# Side-chain requirements for a minibinder against N-(5'-phosphoribosyl)anthranilate isomerase

A surface that mixes exposed loop backbone, acidic side chains and a small nonpolar patch poses a problem of chemical matching. A binder must cover the nonpolar atoms while offering new partners to the polar groups it strips of water. Such a site occurs on N-(5'-phosphoribosyl)anthranilate isomerase from Lactobacillaceae, the target here of a 63-residue helical minibinder.

Target sequence: MVKIKICGITDLKEAEIINQTKPDYFGLVFASGSHLVDIDTASKIRQAVDDDIPAVGVFVNAEFAFIKQLVDAKIIQVAQLHGSENAEDIKRIQKELNIPVIDVINEDKLYRNSEAEYLMVDARTSTVTKNQLNEVNSNLFVAGGINPKNAQKIIDETKPFAIDVSRGVEVDGKKNIELVKAIVAVVHNN

Starting binder sequence: MRRLMSRRDYGRAHDAFQEGLRRARLRAERRGSPALFTRLSARLFAAFARVSARWRDSRRRAQ

Predicted complex (target, then binder):
């Protein structure tokens, strides 16, 4: 069954949407942008969301000490690295903090020497070929402009481990429960 | 202070906090002093916690 991550949760109303719709992951963003949350709000969201649903912390070149604080506080269970983090950064997080890393790649780097448990590509801008995707799809997240209308096509083309969705299920910058229900239903039918 | 803190204001504070942690790490590395990093980072986390509290309060009052 294909997994789904709903990213960019910013308040308790959206936490309740996660509890009602039961995605496989939800995302908390700790990088500048429209979804950035503070640690205390992130902690309250973590506490409100069902413990069975892992929280993915999203970072862009964050310091290890900051990521460690969030892991130690049990706010996040997965780290997504969306910047220029290197193989040693990934190795340190996975081994010292004992959580999986999702390494976001923007180029043809499927063979880069890293120990990341998961990779993520942007379906809109990835240069990754279909053959290379088929070789890594068991640990592949696909992101980028995904919504309830296009999710099935992207799944069929990439056969991923998971898809990652954020703005494609929002209305006026907030998660919309009907859109989240719709995309979770599409993804979980695969 | 009566001015509400925006998400953009918080984003700038977050970036400054990360840069502060980076500089503290590099300084501690140059001196071979993990204890220096522990002290500097504790102060940075404490300061950032106050900023985060102000952002949270601004969001609450804006609702």
């Amino acid at each position: 069954m294909v997994k789904i991550k709903i990213c960019g949760i910013t308040d308790l109303k959206e936490a309740e949407i996660i509890n009602q719709t039961k995605p496989d992951y939800f995302g908390l963003v700790f990088a500048s942008g429209s979804h950035l949350v503070d640690i205390d709000t992130a902690s309250k969201i973590r506490q409100a969301v069902d413990d069975d649903i892992p929280a993915v912390g999203v970072f862009v070149n964050a310091e290890f000490a900051f990521i460690k604080q969030l892991v130690d506080a049990k706010i996040i269970q997965v780290a997504q690295l969306h910047g220029s983090e290197n193989a040693e950064d990934i190795k340190r997080i996975q081994k010292e903090l004992n959580i999986p890393v999702i390494d976001v790649i923007n180029e043809d780097k499927l063979y880069r020497n890293s120990e990341a448990e998961y990779l993520m590509v942007d379906a809109r801008t990835s240069t990754v070929t279909k053959n290379q995707l088929n070789e890594v799809n068991s640990n592949l997240f696909v992101a980028g402009g995904i919504n309830p209308k296009n999710a099935q096509k992207i799944i069929d083309e990439t056969k991923p481990f998971a898809i990652d969705v954020s703005r494609g299920v929002e209305v006026d910058g907030k998660k919309n429960i009907e859109l989240v229900k719709a995309i979770v239903a599409v993804v979980h039918n695969n | 202070m009566r001015r509400l803190m925006s998400r953009r204001d918080y984003g700038r504070a977050h970036d400054a906090f990360q840069e502060g942690l980076r500089r503290a790490r590099l300084r501690a590395e140059r001196r071979g002093s993990p204890a220096l990093f522990t002290r500097l980072s504790a102060r940075l986390f404490a300061a950032f916690a106050r900023v985060s509290a102000r952002w949270r309060d601004s969001r609450r009052r804006a609702q």

All structures and binding effects described here are computed, and none is measured experimentally.

Binder helix 1 runs along the target loop spanning F30 to D38 and on toward target E63 and F66. Helix 2 reaches from target A65 and Q69 to D38, D40 and T41. Each variant is made from, and compared with, the template: the best design so far, initially the starting binder.

## F17I/F45Y

Binder F17 and F45 both rest against target F66, and F45 also meets target Q69. With isoleucine at 17 and tyrosine at 45, predicted affinity falls sharply. No reliable bound arrangement emerges. Removing one ring and adding a hydroxyl to the other may disrupt an aromatic cluster, although the two effects cannot be separated.

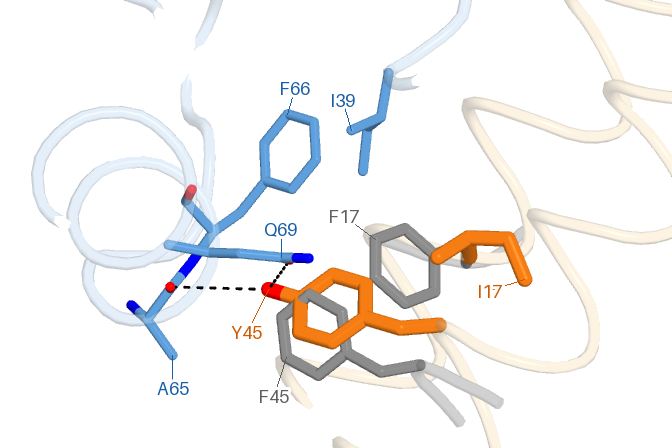
F17I/F45Y, with old side chains in gray, new ones in orange, and target residues including A65, F66 and Q69 in blue. These views use one predicted model apiece and draw its polar contacts as dashes; the text goes by what most predictions agree on, which may be fewer bonds.

## Q18E/L21V

In helix 1, Q18 lies against target A62 and F66 and hydrogen-bonds to the backbone of target E63, a residue that binder L21 also touches. The Q18E/L21V variant comes out far behind in the prediction, and its placement is uncertain. Glutamate lacks the amide's hydrogen-bond donor and could repel target E63, while valine has less reach than leucine.

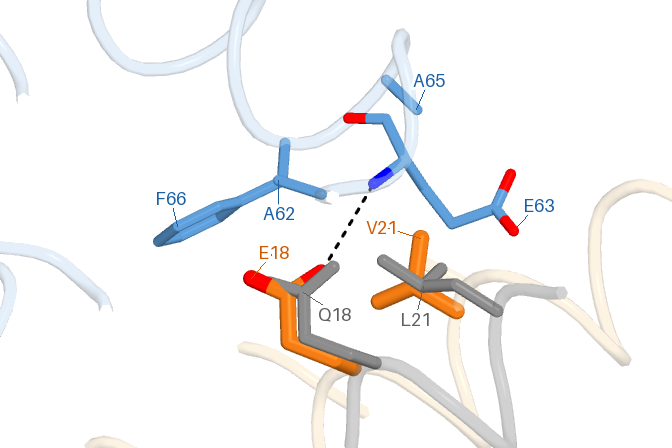
Q18E/L21V beside target A62, E63, A65 and F66.

## Y10R/H14Y

These substitutions replace binder Y10, which lies over target L36 and D38, and binder H14, which sits among target F30, L36 and F66 and hydrogen-bonds to the F30 backbone. Computed binding goes down steeply, leaving no dependable model of the complex. Tyrosine may be too large for the histidine site, and arginine may be a poor substitute for a flat ring.

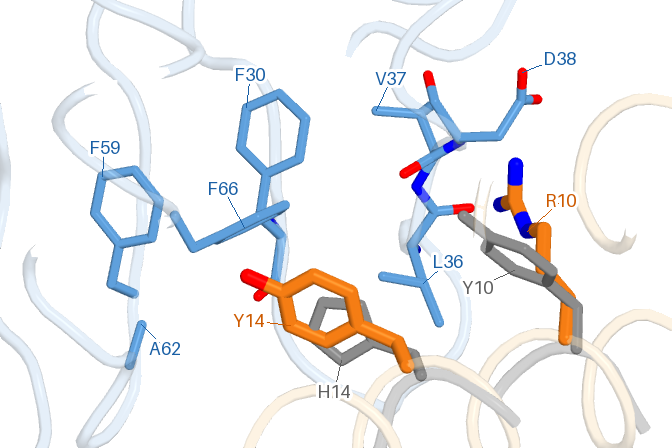
Y10R/H14Y overlaid on the template pose, near target F30, L36, D38 and F66.

## G20A/F37Y

Binder G20, in helix 1, has no persistent target contact, while F37, in helix 2, leans on target A65. Changing them to alanine and tyrosine is computed to be strongly favorable, and this variant becomes the template.

Binder A20 still has no lasting partner on the target, and Y37 only grazes target A65, so the contacts do not explain the gain. Alanine favors helices more than glycine does and may steady helix 1, but neither substitution is tested alone.

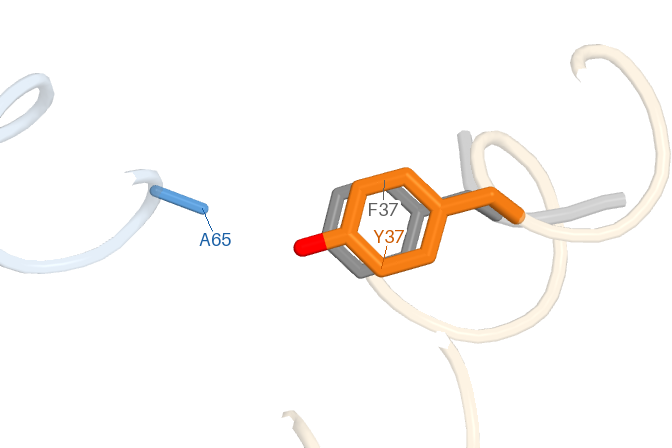
F37Y beside target A65.

## R8E/S41L

Neither R8 in helix 1 nor S41 in helix 2 consistently touches the target. With glutamate and leucine in their places, predicted affinity rises, and both substitutions join G20A/F37Y in the template.

Binder L41 now covers target A65, which binder F45 ceases to touch, and binder S52 gains contact with target D38. Binder E8 remains outside the interface. A nonpolar side chain over the alanine methyl group is a plausible source of the gain, though E8 could also help by easing repulsion within this arginine-rich binder.

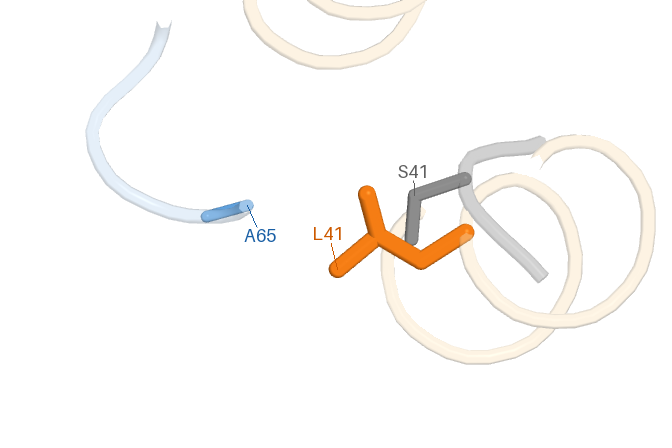
S41L beside target A65.

## R22L/R56K

Binder R22 lies against target E63, and R56 lies along target D38 and D40, forming salt bridges with both. Under R22L/R56K, computed binding goes down.

Binder L22 preserves the contact with target E63. Binder K56 pairs only with target D40 and sits near the positive charge of target K44, while binder S52 loses target D38. The likely cost is that lysine's compact ammonium group cannot span both carboxylates as a guanidinium can, although R22L may contribute.

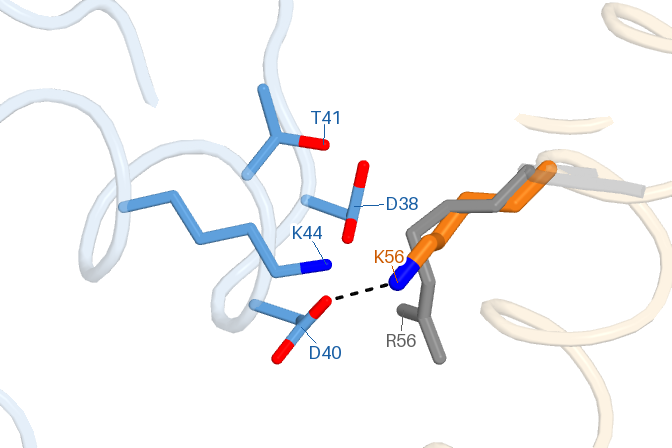
R56K with target D38, D40, T41 and K44.

## Y10P/Q18H

Proline replaces binder Y10, the ring over target L36 and D38, and histidine replaces binder Q18, the amide beside target A62, E63 and F66. The pair is computed to be highly unfavorable, and the binder cannot be placed with confidence. Proline lacks a backbone NH and probably distorts helix 1, while histidine may not reproduce the glutamine's hydrogen bond.

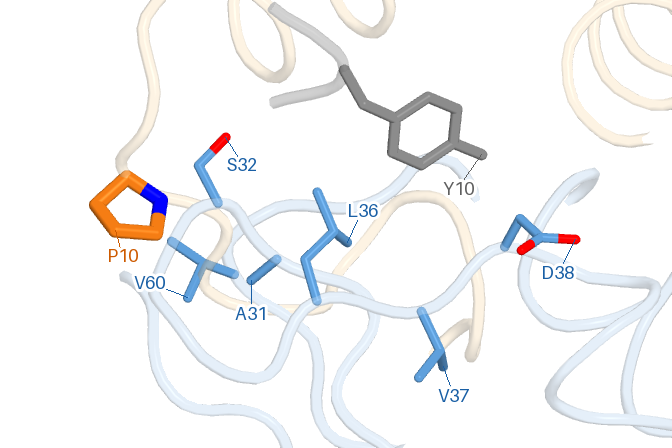
Y10P overlaid on the template pose, near target L36, V37 and D38.

## R7T/L41Y

Binder R7 touches target S34 and hydrogen-bonds to the backbone of target S34 and L36, while binder L41 covers target A65. With threonine and tyrosine at these positions, predicted affinity falls a long way. The modelled complex is too uncertain for new contacts to be read. Threonine is probably too short to reach the loop, and tyrosine may crowd the space that leucine fills.

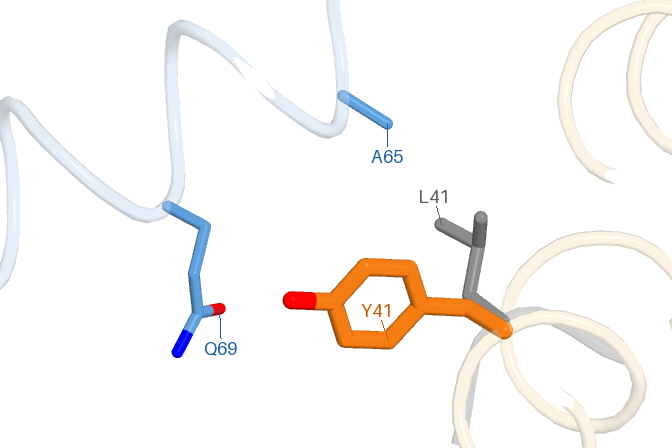
L41Y overlaid on the template pose, near target A65 and Q69.

## H14E/D15Q

This variant alters neighboring hydrogen-bonding residues: binder H14, which engages the target F30 backbone, and D15, which engages target S32. It comes out well behind in the prediction, without a well-defined binding mode. Glutamate at 14 would put a charge among nonpolar target side chains, where shedding water is presumably costly.

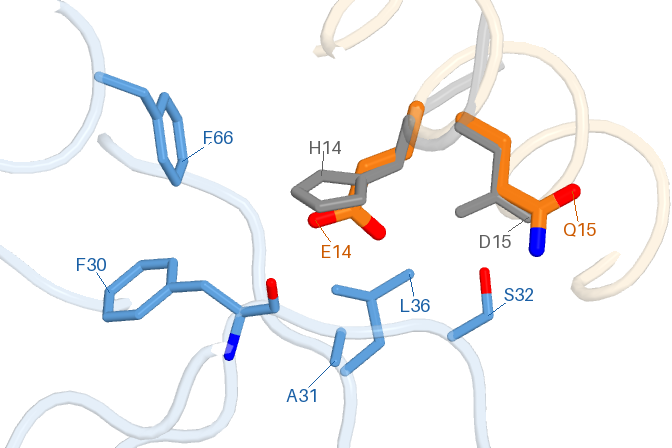
H14E/D15Q overlaid on the template pose, near target F30, S32, L36 and F66.

## H14Q/L21Q

Glutamine replaces both binder H14, set among target F30, L36 and F66, and binder L21, next to target E63. Computed binding goes down greatly, and no trustworthy pose results. Since glutamine is neutral and can hydrogen-bond, the shape of the imidazole ring may matter too, though the loss of leucine confounds that reading.

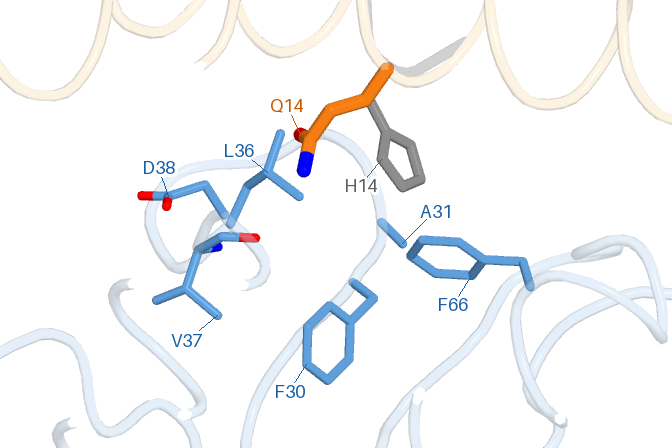
H14Q overlaid on the template pose, near target F30, L36 and F66.

## R56Y/R59L

Near the end of helix 2, R56 pairs with target D38 and D40, while binder R59 pairs with target D38 and hydrogen-bonds to target T41. Exchanging these arginines for tyrosine and leucine is computed to be very unfavorable.

Binder Y56 rests on target D40, T41 and K44, and L59 merely brushes target D38 and T41. Binder W55 gains a hydrogen bond to target D38 but leaves target V37, and binder S52 parts from target D38. The new contacts apparently cannot compensate for the lost salt bridges.

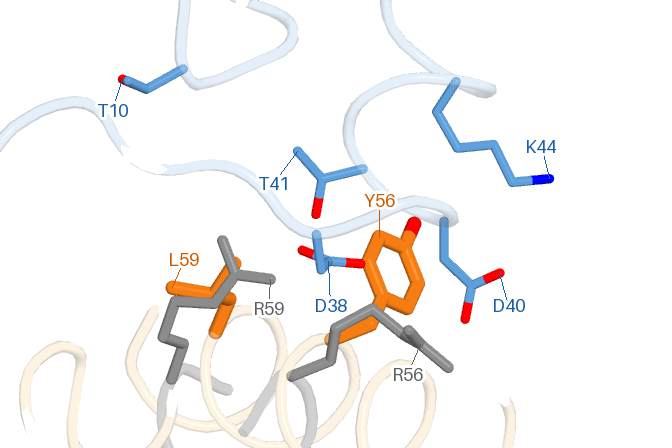
R56Y/R59L with target D38, D40, T41 and K44.

## H14E/R56K

Here glutamate replaces binder H14 at the target F30 backbone, and lysine replaces binder R56 at target D38 and D40. Predicted affinity falls markedly, and the bound geometry is unresolved. The earlier variant containing R56K retains a pose and loses less, which suggests, without proving, that H14E is the larger burden.

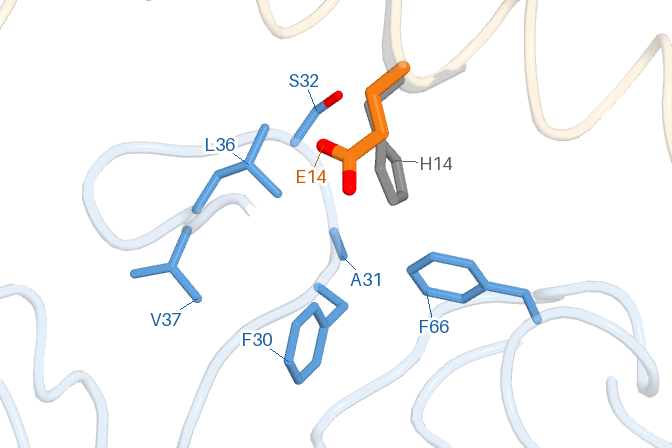
H14E overlaid on the template pose, near target F30, A31, L36 and F66.

## Y10F/F45M

Binder Y10, over target L36 and D38, loses its hydroxyl, and binder F45, against target F66 and Q69, becomes methionine. The variant comes out behind in the prediction.

Binder F10 retains the tyrosine's partners, whereas M45 touches only target Q69, and binder W55 loses target V37. Lost aromatic packing on target F66 is a reasonable explanation, although a role for the hydroxyl is not excluded.

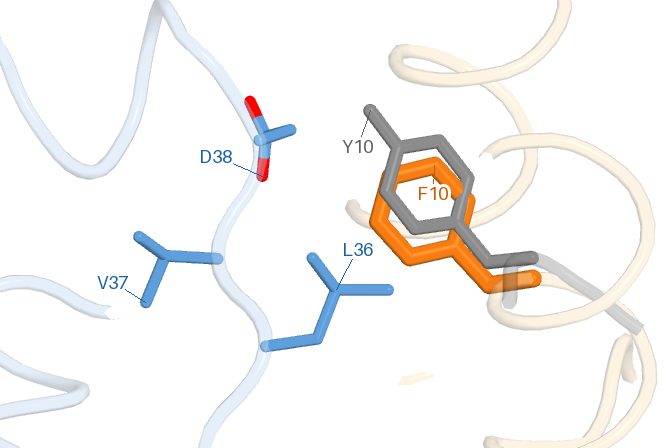
Y10F beside target L36, V37 and D38.

## G11S/L21F

Binder G11 hydrogen-bonds through its backbone to target S32, and binder L21 touches target E63. When they are enlarged to serine and phenylalanine, computed binding goes down by a wide margin.

Binder S11 keeps the hydrogen bond and also presses against target S32. Binder F21 reaches target F66 as well as E63, and binder F48 gains contact with target F66 while F17 loses it. Added contact need not mean a better fit: the extra bulk may crowd the loop or rearrange the aromatic cluster.

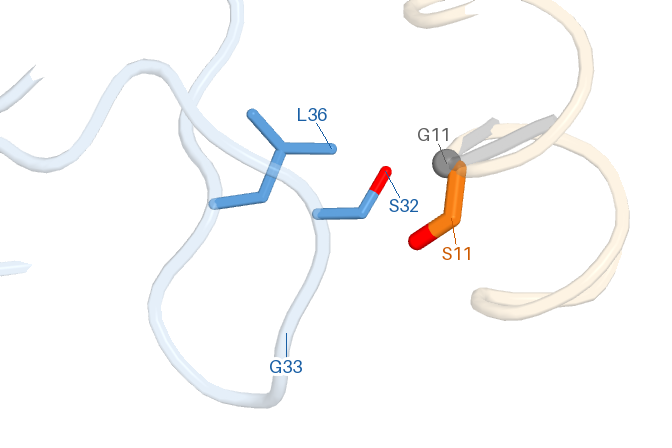
G11S beside target S32, G33 and L36.

## D15Q/W55Y

Binder D15 hydrogen-bonds to target S32, and binder W55 spreads across target V37 and D38. With glutamine and tyrosine substituted, predicted affinity falls.

Binder Q15 maintains the hydrogen bond, but Y55 covers only target D38. Binder G11 loses its bond to target S32, and binder S52 and R56 no longer pack against target D38. Binder R7 and R56 also approach like charges, target K174 and K44 respectively. These scattered changes suggest a small shift of the whole binder, which either substitution could cause.

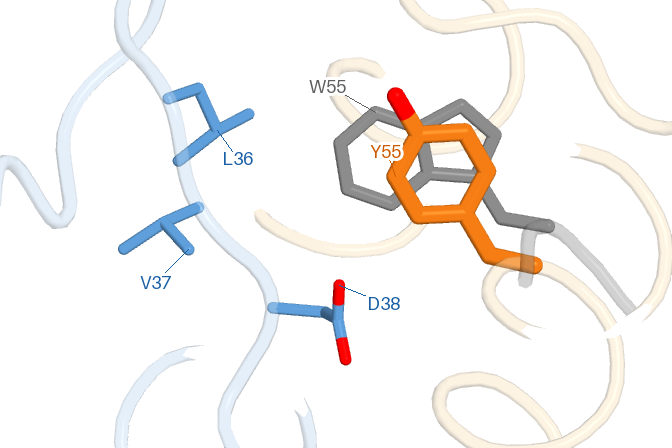
W55Y beside target L36, V37 and D38.

## G20A/F37Y/R8E/S41L and the preferences of the site

The best design overall carries R8E, G20A, F37Y and S41L. It comes out far ahead of the starting binder in the prediction, with a confidently modelled interface.

Final binder sequence: MRRLMSREDYGRAHDAFQEALRRARLRAERRGSPALYTRLLARLFAAFARVSARWRDSRRRAQ

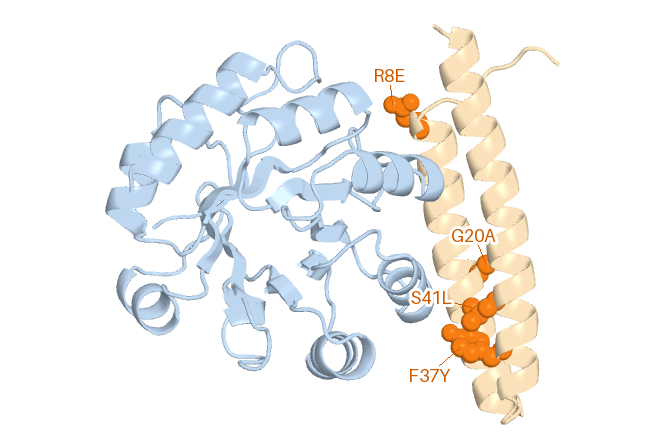
The final complex, with the target in pale blue, the binder in pale orange and the side chains changed from the start as orange spheres.

Because every variant pairs two substitutions, preferences at single positions are inferences. Along the target loop, the predictions favor a long hydrogen-bond donor at binder position 7, an aromatic ring at 10, glycine at 11 and aspartate at 15. Histidine at 14 has the most consistent support, since every variant replacing it suffers a large predicted loss.

Around target E63, A65 and F66, the favored binder offers phenylalanines at 17 and 45, a neutral amide at 18, and leucines at 21 and 41, with R25 supplying an untested salt bridge. At target D38 and D40, the predictions favor binder arginines at 56 and 59 beside a broad tryptophan at 55.

The changes to avoid are those that accompany computed losses: proline in helix 1, acids at binder positions 14 or 18, extra bulk at 11, 21 or 41, and removal of the arginines facing the acidic patch. The predictions favor preserving the central contacts while refining their surroundings, with a helix-forming residue away from the interface and modest nonpolar packing at its edge.